# Side-chain swaps in a nanobody designed against a DUF718 domain protein

Target, a DUF718 domain protein: MTTTSTPKREEQRLAQIIRVKPEHIAEYVRIHNPIPEPIERRIRECNIIDYSIFHDPQTNLLFASFKYIGSDYQRDMERMRSDPETLKWWKVTDAMQESLNVNSQGSTDTSNAWWTPCREVFRQA

Starting nanobody, numbered sequentially along the chain: EVQLVESGGGLVQPGGSLRLSCAASGRGFSISAMGWYRQAPGKGRELVAGIDGFSGSTGYADSVKGRFTISRDNAKNTLYLQMNSLRPEDTAVYYCAFIDWQSTSTKESDMDYWGQGTLVTVSS

Structure prediction before any mutation:
């Protein structure tokens, strides 16, 4: 057997954290099981796959982890922000969340991140 | 692992221009924070210009603002520094540097990878 080929496009694991407001935890979980189809579709169109959000009940941190498979992240994020269904969704979810960046105005803020990016410090294939 | 190779340095007269390039290998170019640093003889390394990994926003040291422009080409995995109106005090070894994750920082202490440097000499 010949060796398997290397993937054609680089995959990058990204991680982000934010806090969910305690009074909104149950609703947050409910609206993500499942997310609206237009939201799920736009996420895929913007080169995001293998997307999970974890909740730590002790701290109420939400940990998002996903693979980015595109080549121009800022362009793909502009495509997210230009989608009316995504904007409607973010207004709902932003209201349930508290950013760790006190200066952030929400998911559309390009200067002050709403979700805080986290550094990957270990990966085992 | 990211490997960085700078090019474009050289000797130039005051008032002249140079464009530095930093070719990056590896993955995640468009999600990385990156920047240009310089080190003059006998001095510490200082930030010249940076691009954050979140929004792609650019920032500049006060000493170069209005004269230098940082940019990148995601298709070519290349970071650029356009240097105009060069002055003798711009003489330095210029380094590109990367943080290989989506950082909003461009601080020197947060940089993961450094290029070998390219010399820019500005003299009459």
């Amino acid at each position: 057997m010949t060796t398997t080929s290397t993937p054609k496009r680089e995959e990058q694991r990204l991680a982000q954290i934010i806090r969910v407001k305690p009074e909104h935890i149950a609703e947050y979980v409910r609206i993500h099981n499942p997310i609206p189809e237009p939201i799920e579709r736009r996420i895929r169109e913007c080169n995001i796959i293998d997307y999970s959000i974890f909740h730590d009940p002790q701290t109420n941190l939400l940990f998002a982890s996903f693979k980015y498979i595109g080549s121009d992240y800022q362009r793909d994020m502009e495509r997210m922000r230009s989608d009316p269904e995504t904007l409607k969704w973010w207004k709902v979810t932003d209201a349930m969340q508290e950013s760790l960046n006190v200066n952030s105005q929400g998911s559309t803020d390009t200067s002050n991140a709403w979700w805080t990016p986290c550094r990957e410090v270990f990966r085992q294939a | 692992e990211v490997q960085l190779v700078e090019s474009g340095g050289g000797l130039v007269q005051p008032g002249g221009s140079l464009r530095l390039s930093c070719a990056a290998s590896g993955r995640g170019f468009s999600i990385s924070a990156m920047g240009w640093y310089r080190q003059a003889p006998g001095k510490g390394r200082e930030l010249v210009a940076g691009i954050d990994g979140f929004s792609g926003s650019t920032g500049y040291a006060d000493s170069v603002k209005g004269r230098f422009t940082i940019s990148r080409d995601n298709a070519k995995n290349t970071l650029y520094l356009q240097m105009n109106s060069l002055r003798p005090e711009d003489t330095a070894v210029y380094y590109c540097a990367f943080i290989d994750w989506q950082s909003t920082s461009t601080k020197e202490s947060d940089m993961d990878y450094w290029g070998q440097g390219t010399l820019v000499t500005v003299s009459s």

All structures and binding effects described here are computed predictions, with no experimental measurement behind them.

## 1. G28H

Binder Gly28, in CDR1, hydrogen-bonds through its backbone to target Glu10. With histidine here, predicted affinity is lower, and the starting sequence remains the working design. The variant cannot be placed reliably on the target; the loop may need glycine's small size or flexibility.

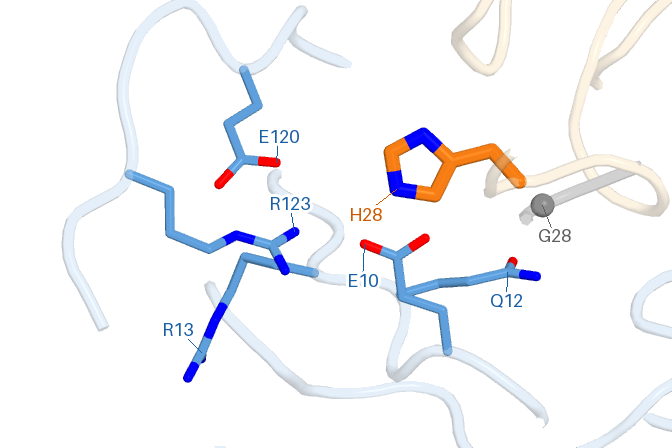
G28H near target Glu10, Gln12 and Arg123, with the old side chain gray, the new one orange and target residues blue. The close-ups each come from a single predicted structure, whose polar contacts are dashed; the description keeps to bonds found in a majority of the models.

## 2. F54I

In CDR2, binder Phe54 rests against target loop residues Thr110 and Ala113, and its backbone hydrogen-bonds to target Gln74. Isoleucine is expected to enhance affinity, and this variant becomes the working design.

Ile54 keeps the backbone bond and lies against target Ala113 and Pro117, while binder Asn74 gains packing against target Asp72. A compact, branched side chain probably suits this nonpolar patch better than an aromatic ring.

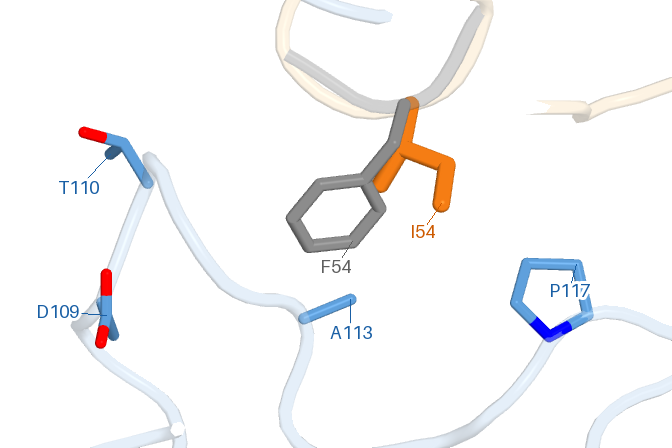
F54I beside target Thr110, Ala113 and Pro117.

## 3. G53Q

Binder Gly53, also in CDR2, only grazes target Gln74. Predicted affinity is much lower with glutamine, so the swap is dropped. No dependable binding geometry emerges, possibly because a long side chain crowds the loop next to Ile54.

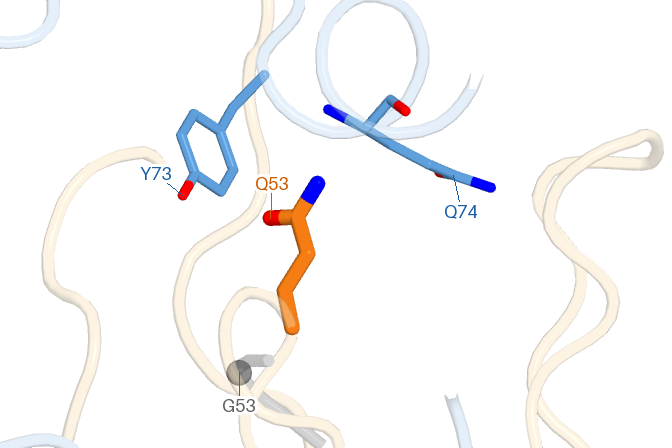
G53Q with target Tyr73 and Gln74.

## 4. D112E

Asp112 in the binder's CDR3 forms a salt bridge with target Arg119. Glutamate leaves predicted affinity essentially unchanged, and aspartate stays. Glu112 makes the same bridge, suggesting that charge matters more here than side-chain length.

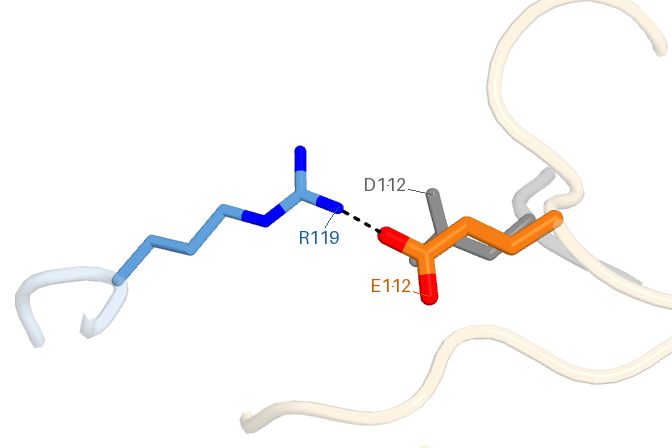
D112E opposite target Arg119.

## 5. G28N+S30N+W101I

In the working design, Gly28 brushes target Glu10 and Gln12. Binder Ser30 hydrogen-bonds to the backbone of target Ser71 and Tyr73, rests against Asp72, and bonds through its own backbone to Gln74. Binder Trp101, in CDR3, covers target Pro117, Cys118 and Arg119.

Together the swaps are expected to reduce affinity, and none is kept. The modelled complex is too uncertain to show new contacts. Disturbed serine hydrogen bonds or loss of the broad tryptophan ring could contribute, but the effects cannot be separated.

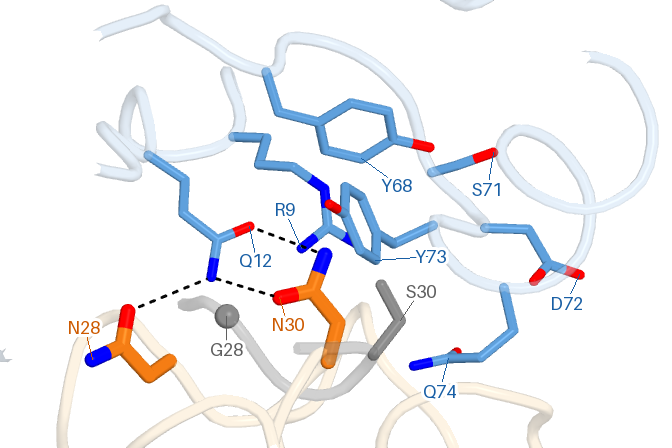
S30N and G28N near target Gln12, Ser71, Asp72, Tyr73 and Gln74.

## 6. Q102N

Binder Gln102, in CDR3, lies against target Tyr73 and Pro117. Predicted affinity is lower with asparagine, so glutamine is retained.

Asn102 only skims target Leu14, Tyr73 and Pro117, probably because it is one methylene shorter. New contacts from binder Ile31 to target Tyr68 and from the binder's Gly53 backbone to target Gln74 apparently do not compensate.

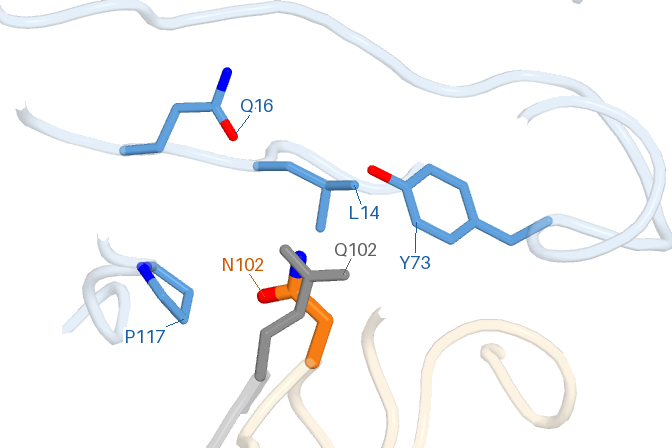
Q102N among target Leu14, Tyr73 and Pro117.

## 7. S57A

Ser57 in the binder's CDR2 makes marginal contact with target Thr110. The alanine variant has about the same predicted affinity and is not adopted. Ala57 has no persistent target contact, although binder Ile31 gains one with target Tyr68. The serine hydroxyl appears dispensable.

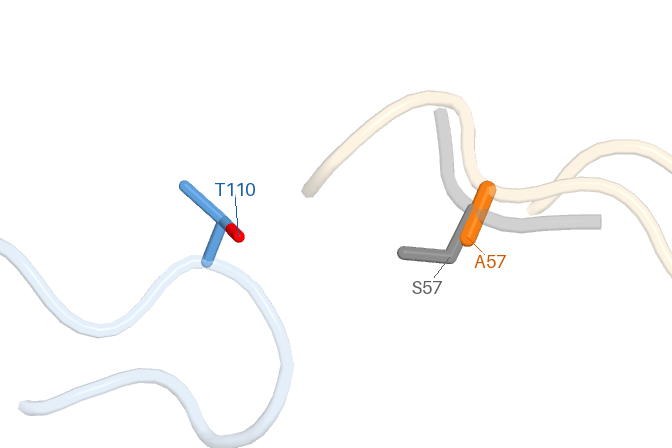
S57A near target Thr110.

## 8. S30G+I54A+W101F

Binder Ser30 hydrogen-bonds to target Ser71, Tyr73 and Gln74. Binder Ile54 meets target Gln74, Ala113 and Pro117, and binder Trp101 spans target Pro117 to Arg119. Shrinking all three is expected to reduce affinity sharply, and the working design stands.

The variant has no reliable placement. Removing a hydroxyl and nonpolar surface together plausibly strips away too much interface, though no single swap can be blamed.

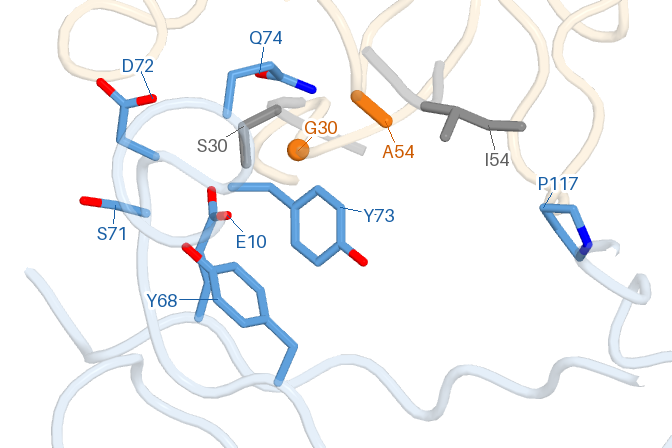
S30G and I54A, overlaid on the earlier design's pose, with target Ser71, Tyr73, Gln74 and Pro117.

## 9. R27Q

Binder Arg27, in CDR1, sits near another positive charge, target Arg123. Predicted affinity is comparable with glutamine, and arginine remains. Gln27 settles against target Glu10, and binder Ile31 reaches target Tyr68. These contacts bring no evident benefit, and the original repulsion is probably mild.

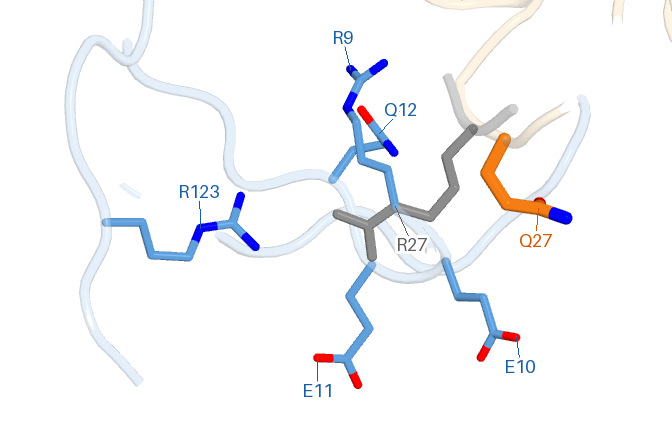
R27Q with target Glu10, Gln12 and Arg123.

## 10. D100E

Asp100 in the binder's CDR3 has no lasting contact with the target. Lengthening it to glutamate has little effect on predicted affinity, and the swap is set aside. Glu100 also stays unengaged, which may explain the result, although binder Ser30 gains packing against target Tyr73.

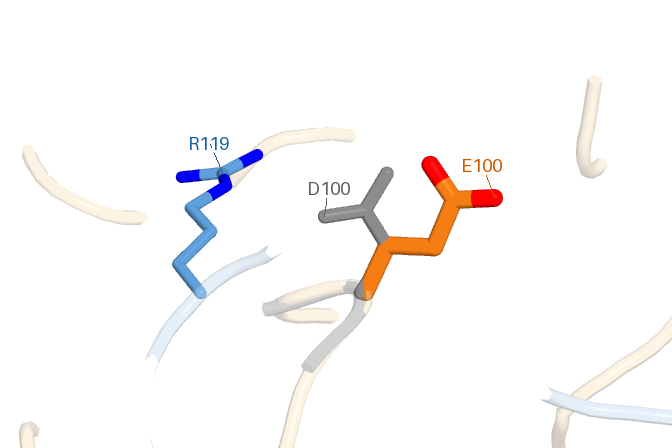
D100E shown with target Arg119.

## 11. F29W+S55Q+D100L

Binder Phe29, in CDR1, lightly touches target Glu10. Binder Ser55, in CDR2, sits against target Thr110 and hydrogen-bonds to its backbone, while binder Asp100 has no regular partner. The combination has lower predicted affinity and is discarded.

Its contacts cannot be assigned with confidence. Extra bulk at binder position 29 or 55, or the lost charge at 100, might alter the loops.

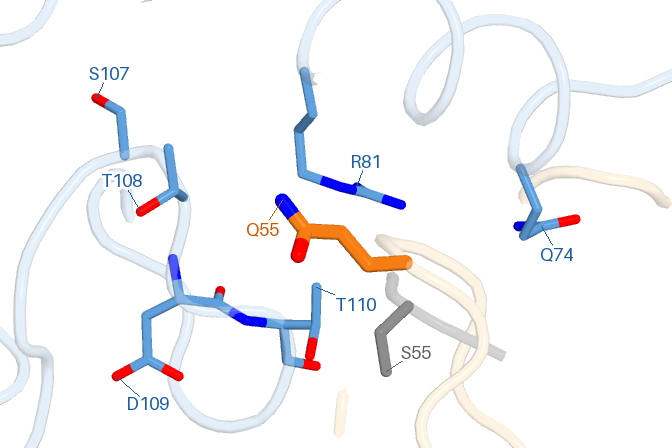
S55Q near target Gln74, Asp109 and Thr110.

## 12. G28Y

Binder Gly28 has only glancing contact with target Glu10 and Gln12. Tyrosine is expected to reduce affinity substantially, so glycine stays. No trustworthy arrangement of the complex results. Histidine, tyrosine and the combination containing asparagine all fare worse, consistent with a loop that poorly accommodates a side chain here.

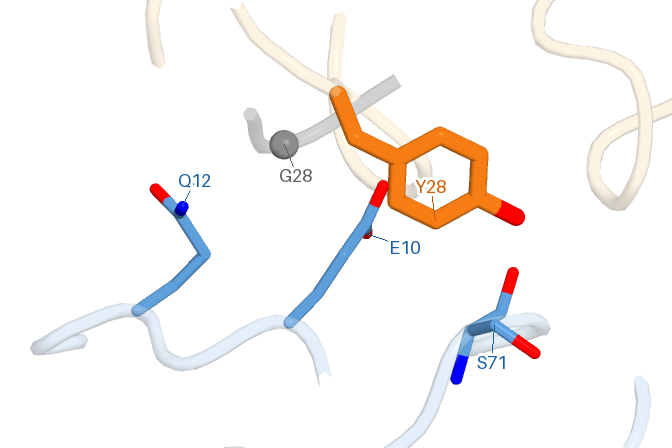
G28Y, overlaid on the earlier design's pose, with target Glu10, Gln12 and Ser71.

## 13. F29Y

This swap adds a hydroxyl to binder Phe29, which scarcely reaches target Glu10. Predicted affinity is much lower, and phenylalanine is kept. The variant's position on the target is uncertain, and the old contact does not explain so large a loss. Phe29 may instead support the shape of CDR1 from within.

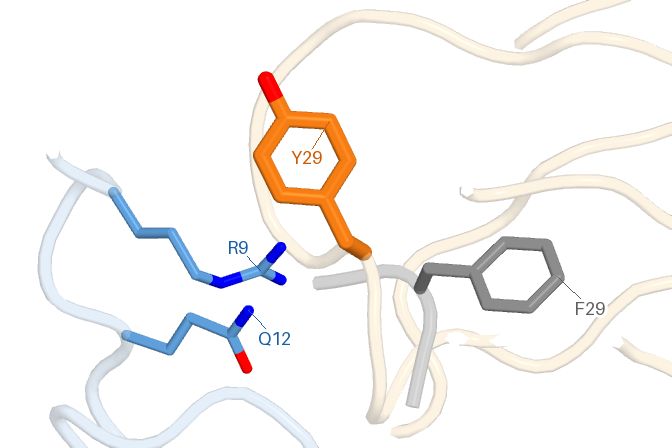
F29Y with target Arg9 and Gln12.

## 14. S55G+S57A+T106V

Binder Ser55 leans on target Thr110 and hydrogen-bonds to its backbone, and binder Ser57 grazes the same residue. Thr106, in the binder's CDR3, has no sustained target contact. Predicted affinity is much higher, and all three swaps enter the working design.

Gly55 only brushes target Gln74 and Thr110, Ala57 brushes target Thr110 and Ser111, and Val106 remains unengaged. Elsewhere, binder Ser30 and Ile31 gain packing against target Tyr73 and Tyr68, respectively, and the binder's Gly53 backbone bonds to target Gln74. Binder Arg27 is no longer close to target Arg123, and binder Arg72 loses its hydrogen bond to target Gln74.

Glycine may let CDR2 settle more favorably. S57A alone is neutral, but neither S55G nor T106V is tested separately, so the gain belongs to the combination.

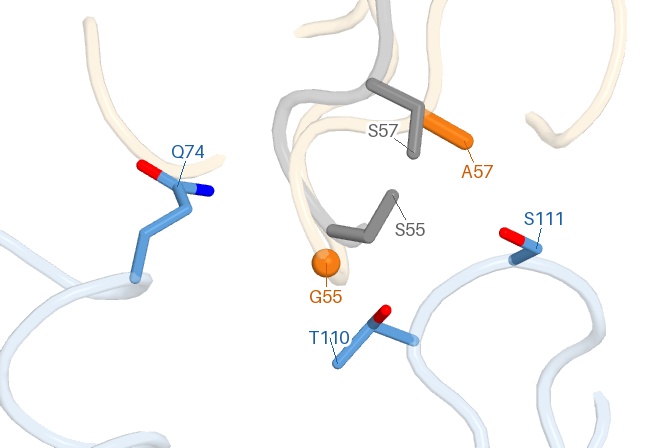
S55G and S57A beside target Gln74, Thr110 and Ser111.

## 15. D52N+I99V+Q102N

Binder Asp52, in CDR2, just reaches target Gln74. In CDR3, Ile99 has no stable target contact, while Gln102 now fits against target Leu14, Tyr73 and Pro117. These swaps are expected to reduce affinity greatly and are not carried forward.

Asn52 gains a hydrogen bond to the backbone of target Thr110, Val99 stays unengaged, and Asn102 retains packing only with target Leu14. Binder Ser30 and Gly53 lose their bonds to target Ser71 and Gln74, respectively, and binder Ile31 loses packing against target Leu14. Q102N is unfavorable alone in an earlier background and probably contributes, though its share is unknown.

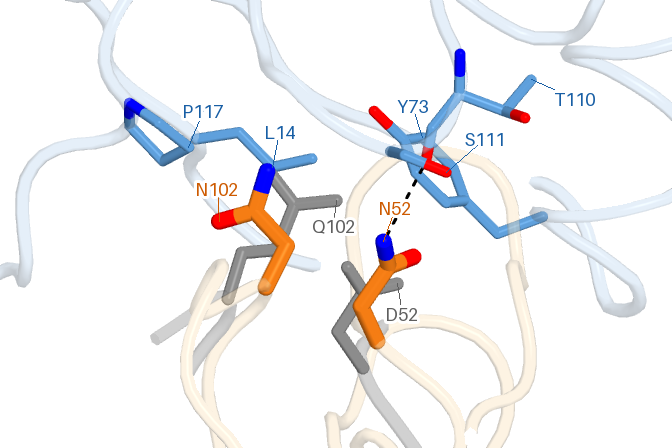
Q102N and D52N with target Leu14, Tyr73, Thr110 and Pro117.

## Final design and target preferences

The best design overall carries F54I+S55G+S57A+T106V. Its predicted affinity is much higher than that of the starting nanobody, and its interface is modelled with moderate confidence.

Final sequence: EVQLVESGGGLVQPGGSLRLSCAASGRGFSISAMGWYRQAPGKGRELVAGIDGIGGATGYADSVKGRFTISRDNAKNTLYLQMNSLRPEDTAVYYCAFIDWQSTSVKESDMDYWGQGTLVTVSS

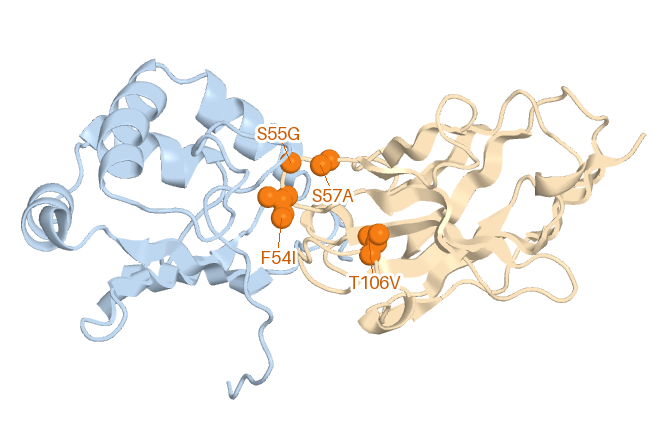
The final complex, with the target pale blue, the binder pale orange and side chains that differ from the start as orange spheres.

The predictions favor a binder that combines hydrogen bonds to target Ser71 through Gln74 with nearby nonpolar packing. The bonds come from the binder's small, polar Ser30, framework Asn74, and the backbones of Gly53 and Ile54. Binder Ile31 supplies aliphatic contact with target Leu14, Tyr68 and Tyr73, while isoleucine at 54 is preferred to phenylalanine against target Ala113 and Pro117.

In CDR3, the favored design keeps a broad aromatic side chain at 101 over target Pro117 to Arg119, glutamine's reach at 102, and an acid at 112, where either length pairs with target Arg119. Binder Gly55, Ala57 and Val106 are favored as a set.

The predictions argue against adding bulk at binder Gly28 or Gly53, adding a hydroxyl to Phe29, shortening Gln102, or trimming Ser30, Ile54 and Trp101 together. Even positions with little target contact can strongly affect predicted affinity.